# Mutating a minibinder against a DUF3077 domain-containing protein

The target is a DUF3077 domain-containing protein.

Target sequence: MKKIVPDPPLSPTCSRAFGECPTHPPLFSVNADIDPHSALVHTSMFLRCAYESAQQSLSPDSDTNCFPWLTMHAVEAAKGLVDALLEGLEQEGWKQPMS

Starting minibinder: SESLIKLIILIWKLASFMGVFAKIQPLASIMKERAKENGDEDAEELAEEIMKEQFEEMKEFMEEEEEELEELEEED

The predicted pose of the binder on its target:
């Protein structure tokens, strides 16, 4: 009775460009057709790396501090991956109804 | 089950929030470096406080997402 609704399958990624700013177009792209579980694992890893990098950026002896920039790049990569996943799901007919 | 889709949406929310935070981090770092070069200790301390506040907000958001995941777990 309940539990008849099937779970939606995960779809491979769509191609998704990222790493742009006002002075240049996107530097990177998530490739299409990446296994969705691999994309999720790497998304999680980038977010963890970004958290640790942000924590390191608070170090008092960071005169030439790369960690704020690493944090930005790691978050942008994670966002690109999860956006590519969500777009892949949308292409398979997982569409938000208009409301 | 819909738990996996909800997990992906939670990860998307986290990445989107961290994206706002992440754009401020390099700017605050530049402000800190400029303040050091000018010998402006008050500006240097302000830049450090901005970076710390942004990290604390990220940490708090991650803790809220963890609580939301626990609420998704059913008793039955």
């Amino acid at each position: 009775m309940k539990k008849i609704v099937p779970d939606p399958p995960l779809s491979p990624t769509c191609s998704r460009a990222f790493g742009e700013c006002p002075t240049h177009p996107p530097l990177f792209s998530v490739n299409a057709d990446i296994d969705p579980h691999s994309a999720l694992v790497h998304t999680s890893m980038f977010l963890r790396c970004a958290y640790e990098s942000a924590q390191q950026s608070l170090s008092p002896d960071s005169d030439t501090n790369c960690f704020p920039w690493l944090t930005m790049h790691a978050v942008e990569a994670a966002k690109g991956l999860v956006d590519a996943l969500l777009e892949g799901l949308e292409q398979e007919g997982w569409k938000q109804p208009m409301s | 089950s819909e738990s996996l889709i909800k997990l992906i949406i939670l990860i998307w929310k986290l990445a989107s929030f961290m994206g706002v935070f992440a754009k401020i981090q390099p700017l605050a770092s530049i402000m800190k470096e400029r303040a050091k070069e000018n010998g402006d200790e008050d500006a240097e301390e302000l830049a450090e406080e901005i970076m710390k506040e942004q990290f604390e907000e990220m940490k708090e958001f991650m803790e809220e997402e963890e609580e939301e995941l626990e609420e998704l777990e059913e008793e039955d």

All structures and binding effects described here come from computation, not from measurement.

## Gly19 to Glu

Gly19, in the binder's first helix, only grazes target Val75. With Glu in its place, predicted affinity is higher, and this variant becomes the baseline.

Glu19 forms a salt bridge with target Lys79, and binder Ile9 now meets target Trp94. The charge pair may help, as may replacing a flexible glycine with a residue better suited to a helix.

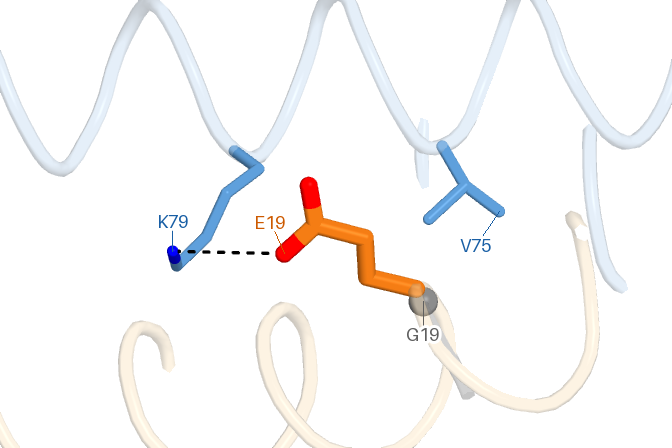
Gly19 to Glu beside target Val75 and Lys79, with the old side chain in gray, the new one in orange and target residues in blue. Dashes in these pictures mark polar contacts in a single prediction; the description keeps to bonds found in a majority of the models.

## Ala22 to Lys, Ile30 to Glu and Lys59 to Arg

In the first helix, Ala22 rests against target Met72 and Val75, and Ile30 against target Trp69. Lys59, in the second helix, lies on target Tyr51.

The combination is predicted to impair binding severely. No reliable bound arrangement emerges, so the new contacts are unknown. Putting charges at two nonpolar contacts is a plausible cause.

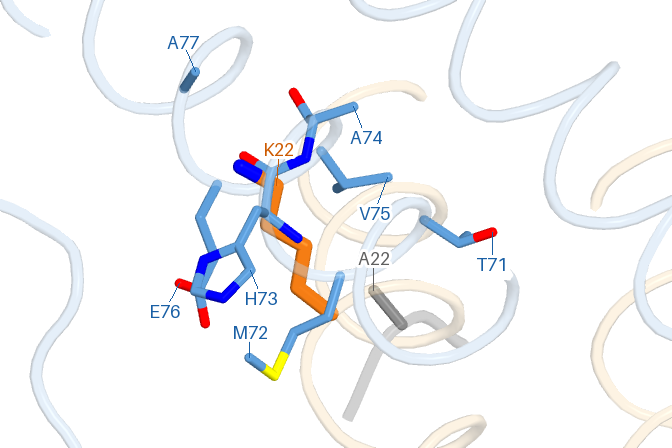
Ala22 to Lys, overlaid on the baseline pose, near target Thr71, Met72 and Val75.

## Ala22 to Leu, Pro26 to Trp and Lys59 to Tyr

Ala22 contacts target Met72 and Val75, Pro26 sits against target Trp69 and Met72, and Lys59 touches target Tyr51.

Predicted affinity is far lower, and the binder's placement is too uncertain to read contacts from. Positions 22 and 26 are one helical turn apart, so enlarging both could hold the helix away from the target.

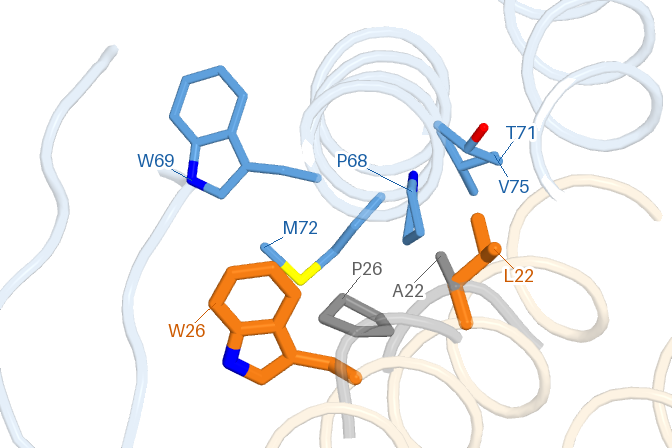
Ala22 to Leu and Pro26 to Trp, with target Pro68, Trp69, Thr71, Met72 and Val75.

## Ala15 to Ile, Glu19 to Lys and Pro26 to Ala

Ala15 touches target Leu47 and Lys79, Glu19 pairs with that same lysine, and Pro26 meets target Trp69 and Met72.

Together the mutations are predicted to be tolerated, without gain, and the baseline stays. Ile15 additionally reaches target Ala78 and Val82, Lys19 lies along target Val75 and Lys79, and Ala26 keeps only Met72. Gains and losses may cancel, or the salt bridge may matter little.

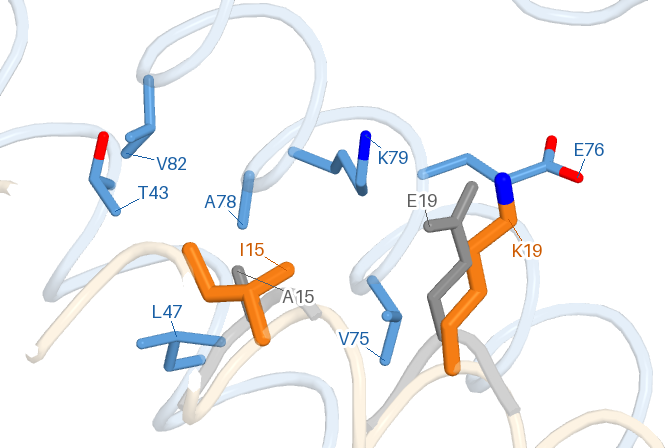
Ala15 to Ile and Glu19 to Lys among target Leu47, Val75, Ala78, Lys79 and Val82.

## Ile9 to Leu and Gln25 to Leu

Ile9 leans on target Trp94. Gln25, farther along the first helix, hydrogen-bonds to target Ser57 and touches target Pro68.

This pair is predicted to improve binding and is carried forward. Leu9 just brushes target Leu86, while Leu25 nestles among target Ala54, Pro68 and Thr71, and binder Met58 also reaches Ala54. Better nonpolar packing there may explain the gain, which comes despite losing both the Ser57 hydrogen bond and Glu19's salt bridge.

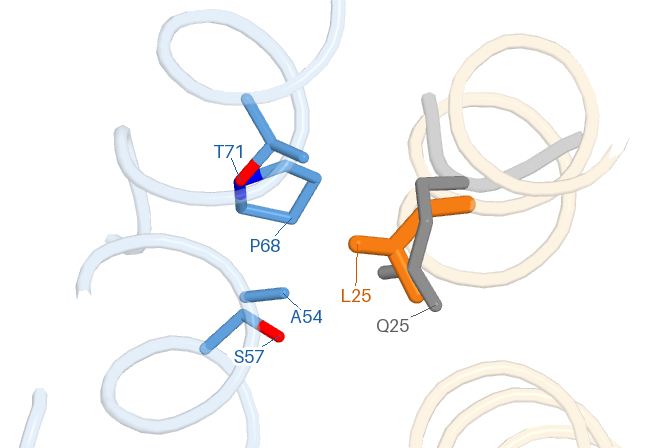
Gln25 to Leu, with target Ala54, Ser57, Pro68 and Thr71.

## Ser1 to Gly, Ser16 to Thr and Met51 to Arg

Ser1 and Ser16 have only glancing contacts, with target Pro8 and Lys79 respectively. Met51, in the second helix, lies against target Ser57.

The calculation strongly disfavors this variant. Gly1 skims target Asp7, Thr16 presses on target Lys79, and Arg51 hydrogen-bonds to the backbone of target Ser57 while touching Leu58. These contacts do not explain the drop, although partly burying arginine's charge could be costly.

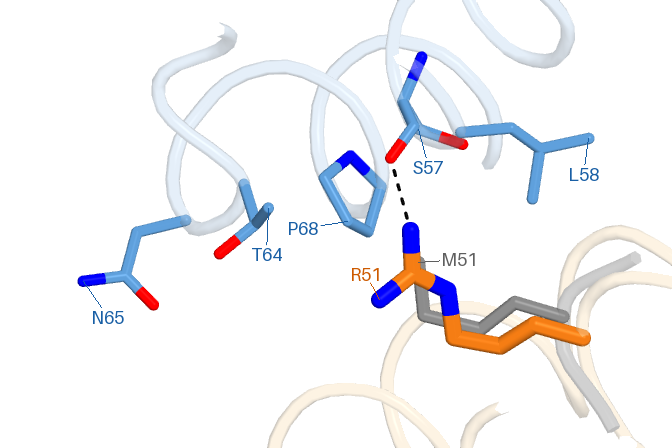
Met51 to Arg near target Ser57, Leu58, Thr64, Asn65 and Pro68.

## Leu25 to Ile

Leu25 occupies the space between target Ala54, Pro68 and Thr71. Swapping it for its isomer lowers predicted affinity.

Of those partners, Ile25 retains only Pro68. Isoleucine branches closer to the backbone and apparently cannot fill the space as leucine does. Because this is a lone mutation, it is good evidence that shape matters here as well as hydrophobicity.

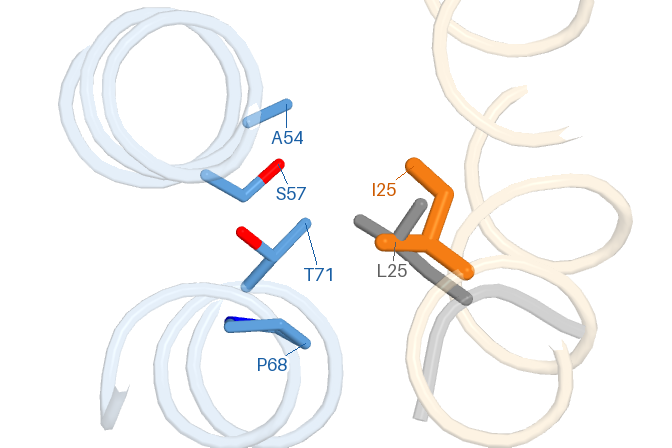
Leu25 to Ile beside target Ala54, Ser57, Pro68 and Thr71.

## Ala15 to Met and Asp76 to Ile

Ala15 faces target Leu47 and Lys79, while Asp76, the binder's last residue, has no lasting contact with the target.

The pair is predicted to be damaging. Met15 extends to target Val75 and Ala78, and Ile76 finds target Val41, but binder Ala22 loses target Thr71. Methionine may nudge the helix out of position, though the earlier variant with Ile15 suggests some room here, and the terminal mutation could also be responsible.

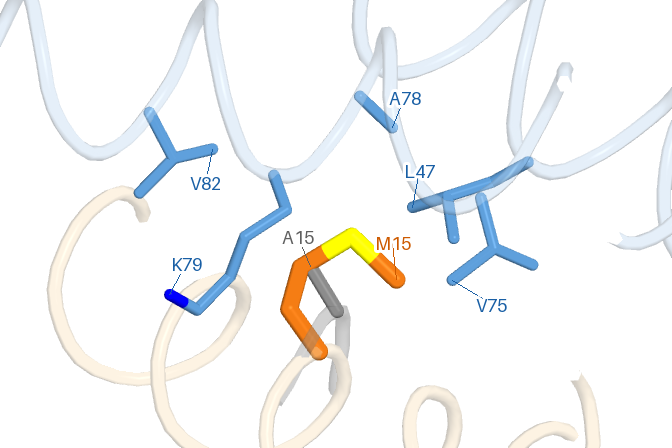
Ala15 to Met among target Leu47, Val75, Ala78, Lys79 and Val82.

## Ile8 to Val, Leu9 to Phe and Phe55 to His

Ile8 sits in a cluster of target leucines, Leu10, Leu40, Leu85 and Leu86, with Leu9 at its edge. Phe55, in the second helix, covers target Tyr51, Ala54, Gln55 and Leu58.

Predicted affinity falls. Val8 no longer reaches Leu85, and Phe9 finds no stable partner. His55 keeps phenylalanine's contacts and adds a hydrogen bond to target Gln55. Poorer filling of the leucine cluster is one possible cause.

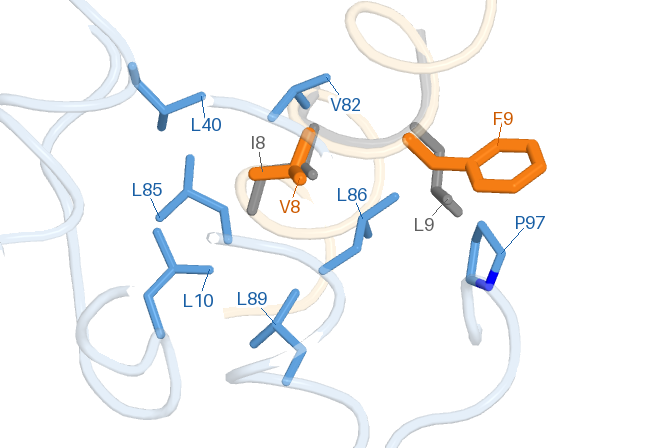
Ile8 to Val and Leu9 to Phe, with target Leu10, Leu40, Leu85, Leu86 and Pro97.

## Ala22 to Ile and Ile30 to Leu

Ala22 fits against target Thr71, Met72 and Val75, and Ile30 against target Trp69. The calculation disfavors these mutations by a wide margin.

Both new residues keep the same partners, but binder Ala15 loses target Leu47. Every variant that enlarges position 22 has fared much worse, suggesting that the helix needs a close approach here, although each also carries other mutations.

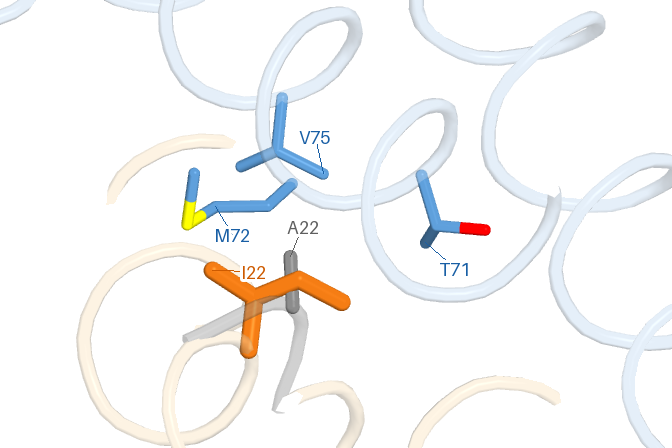
Ala22 to Ile against target Thr71, Met72 and Val75.

## Leu4 to Met, Trp12 to Asp and Glu19 to Leu

Leu4 contacts target Leu10. Trp12 lies over target Val82 and Leu86 and hydrogen-bonds to target Asp83, while Glu19 now only brushes target Val75 and Lys79.

The set is predicted to be advantageous and becomes the baseline. Met4 keeps Leu10. Asp12 still touches Val82 and Leu86 and forms a salt bridge with Lys79, despite sitting near the negative Asp83. Leu19 settles on target Val75 and Glu76, and binder Ser16 gains a hydrogen bond to Lys79. The benefit may come from polar partners for that lysine, better packing at position 19, or both.

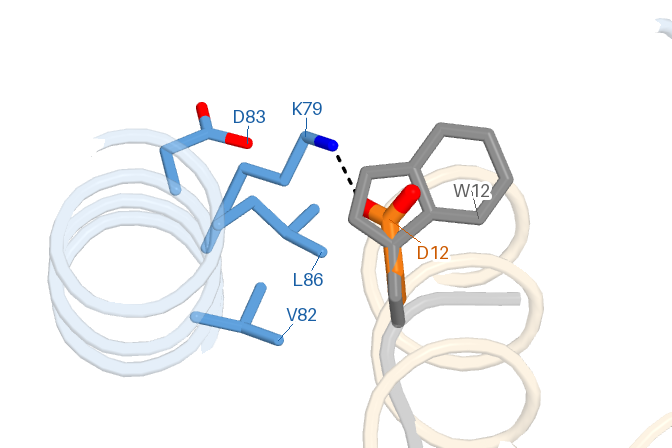
Trp12 to Asp near target Lys79, Val82, Asp83 and Leu86.

## Glu33 to Gln

Glu33, late in the first helix, has no persistent target partner. Replacing it with Gln leaves predicted affinity essentially unchanged, and the mutation is not kept.

Gln33 makes only slight contact with target Asp63. This position is probably too peripheral for its charge to matter much.

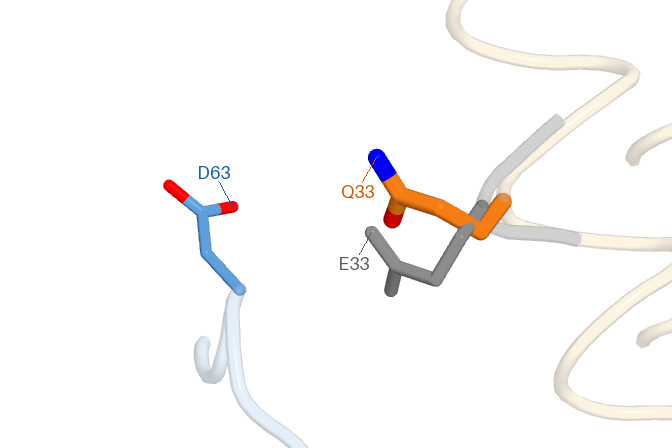
Glu33 to Gln beside target Asp63.

## Asp12 to Asn

Asp12 pairs with target Lys79, touches target Val82 and Leu86, and lies close to target Asp83. Asn is predicted to be tolerated, with no advantage over the baseline.

Asn12 hydrogen-bonds to Lys79 and keeps the nonpolar contacts. Removing the charge likely gives up some attraction to Lys79 while relieving repulsion from Asp83, so a salt bridge appears optional.

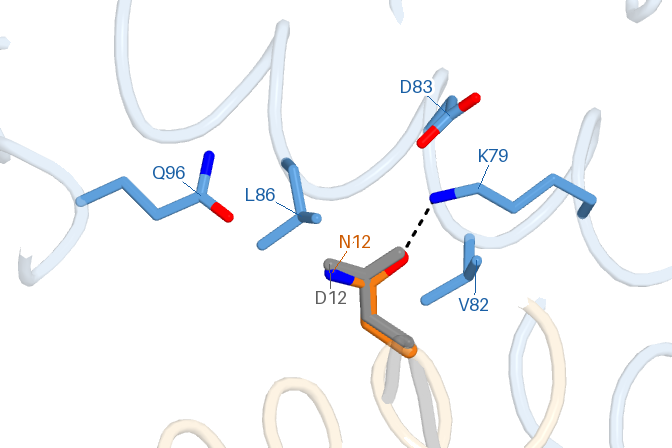
Asp12 to Asn, with target Lys79, Val82, Asp83, Leu86 and Gln96.

## Phe55 to Val

Phe55 spans target Tyr51, Ala54, Gln55 and Leu58. With the much smaller Val, predicted affinity is about the same, so Phe stays.

Val55 loses Tyr51 but holds the rest, while binder Lys52 gains target Leu58 and binder Met58 gains target Thr71. The second helix may compensate by settling slightly differently, making the aromatic ring dispensable.

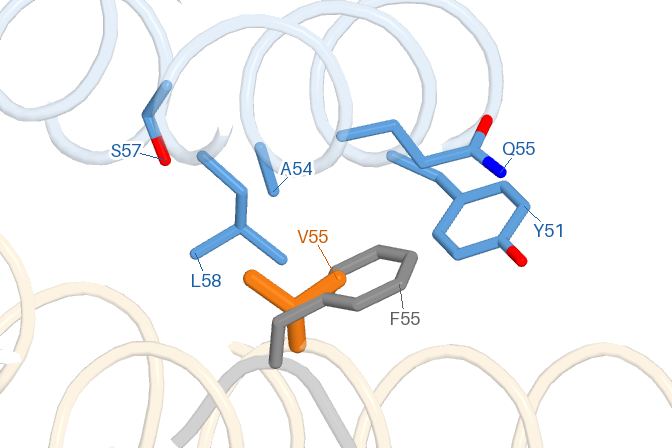
Phe55 to Val, with target Tyr51, Ala54, Gln55, Ser57 and Leu58.

## Pro26 to Val, Glu33 to Gln and Phe55 to Gln

Pro26 meets target Pro68, Trp69 and Met72, Glu33 has no regular partner, and Phe55 covers the target patch from Tyr51 to Leu58.

The calculation finds this variant roughly neutral, and it is not adopted. Val26 preserves proline's contacts, and Gln33 grazes target Asp63. Like valine before it, the binder's new Gln55 keeps target Ala54, Gln55 and Leu58. Position 26 seems to accept other compact residues, and position 55 some polarity.

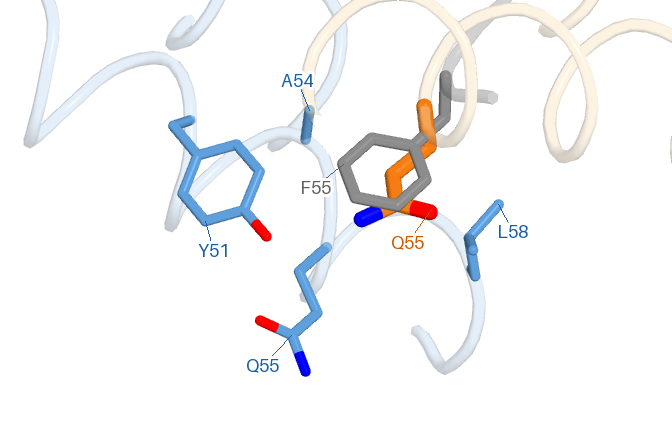
Phe55 to Gln near target Tyr51, Ala54, Gln55 and Leu58.

## Asp12 to Ser and Phe55 to Asn

Asp12 forms the salt bridge to target Lys79 and touches target Val82 and Leu86, while Phe55 lies on target Tyr51, Ala54, Gln55 and Leu58.

These mutations are predicted to impair binding. Ser12 hydrogen-bonds to target Asp83 but loses Lys79 and Leu86. Asn55 hydrogen-bonds to the target backbone at Ala54 and Gln55, yet loses Tyr51, and binder Leu25 slips off Ala54. The new hydrogen bonds apparently do not repay the lost contacts.

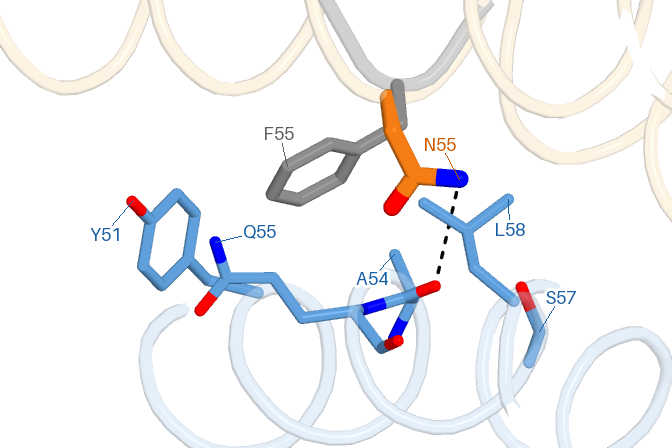
Phe55 to Asn, with target Tyr51, Ala54, Gln55, Ser57 and Leu58.

## Lys32 to Asn and Lys59 to Met

Lys32 makes no sustained target contact, and Lys59 lies against target Tyr51. Predicted affinity is lower for this pair.

Asn32 remains unengaged and Met59 keeps Tyr51, but binder Leu25 and Met58 both lose target Ala54. The cause may be indirect: asparagine is a poorer helix former, and methionine lacks the charge with which lysine can attract an aromatic ring.

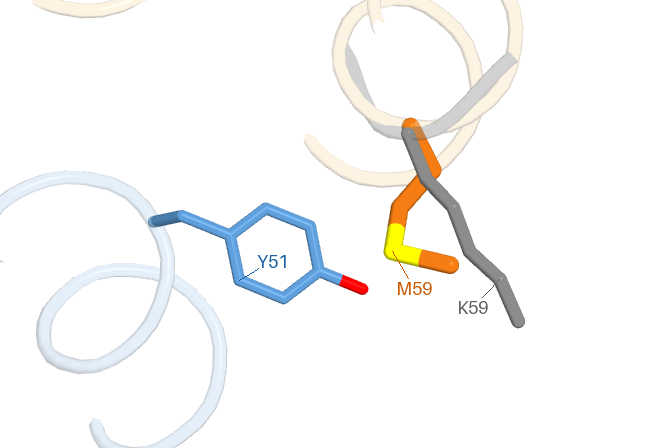
Lys59 to Met beside target Tyr51.

## Glu2 to Asp and Lys36 to Glu

Glu2 just skims target Asp7, and Lys36 has no consistent partner in the baseline. The mutations are predicted to be tolerated but bring no benefit, and neither is kept.

Asp2 stays in marginal contact with Asp7, and Glu36 remains free. Both probably lie too far out for shortening or charge reversal to count.

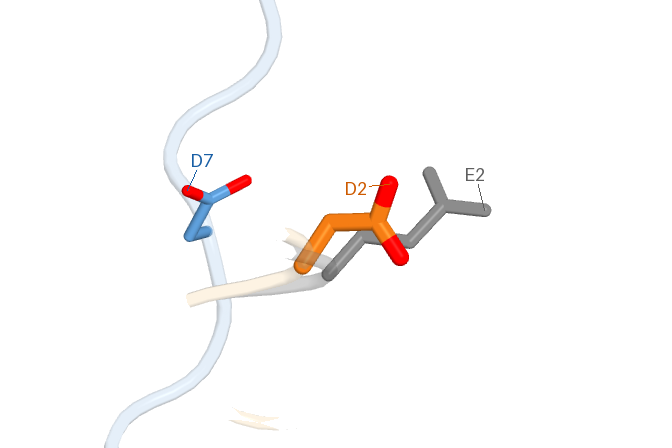
Glu2 to Asp near target Asp7.

## Leu9 to Glu, Leu25 to Val and Lys52 to Leu

In this baseline Leu9 rests on target Trp94 and Pro97, Leu25 meets target Ala54, Pro68 and Thr71, and Lys52 lightly touches target Leu58.

The variant is predicted to be highly damaging. Glu9 trades its nonpolar contacts for a salt bridge with target Lys95, and Leu52 adds little. Val25 keeps only Pro68, just as Ile25 did, and binder Met58 loses Ala54. Poor filling at position 25 likely contributes, perhaps compounded by the lost packing at position 9.

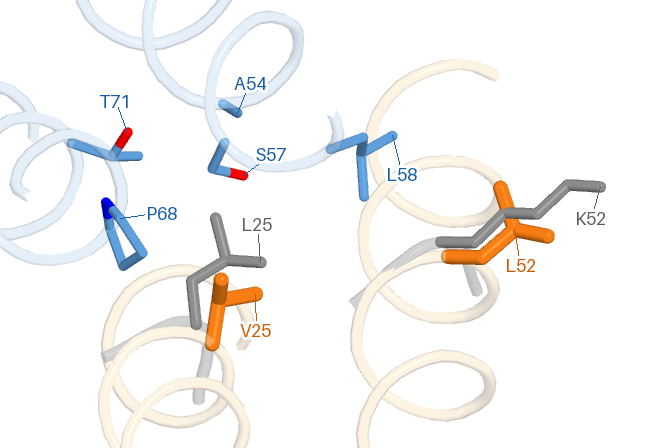
Leu25 to Val and Lys52 to Leu, with target Ala54, Ser57, Leu58, Pro68 and Thr71.

## The resulting design

The best design overall is the baseline set by Leu4 to Met, Trp12 to Asp and Glu19 to Leu, which also carries Leu9 and Leu25. Its predicted affinity is far higher than the starting design's, and its interface is modelled with confidence.

Final sequence: SESMIKLILLIDKLASFMLVFAKILPLASIMKERAKENGDEDAEELAEEIMKEQFEEMKEFMEEEEEELEELEEED

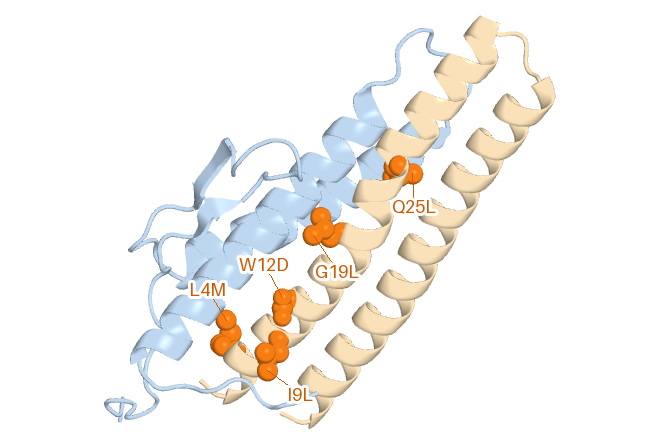
The final complex, with the target in pale blue, the binder in pale orange and side chains that differ from the start as orange spheres.

## What this target wants from a binder

The predictions favor a long, largely nonpolar face on the binder's first helix. At one end, Met4 and Ile8 meet the target's leucine cluster, while Ile5 and Leu9 cover target Trp94. In the middle, Leu14, Ala15, Met18 and Leu19 lie across target Leu47 and Val75. Near target Lys79, polar residues fit: Asp or Asn at position 12, alongside Ser16.

Farther along, shape seems to matter most. The calculation favors Ala at position 22, Leu at 25 to reach target Ala54 and Thr71, and a compact residue at 26, with Ile30 against target Trp69. The second helix adds Met58 on target Ala54, and Lys59 and Met62 on target Tyr51. Position 55 accepts Phe, Val or Gln, and peripheral positions 2, 33 and 36 appear indifferent to the mutations tried.

The predictions argue against bulk at position 22, Ile or Val at 25, and exchanging nonpolar packing for a hydrogen bond or salt bridge. Of these cautions, only Ile25 is tested alone; the others are inferred from combined mutations.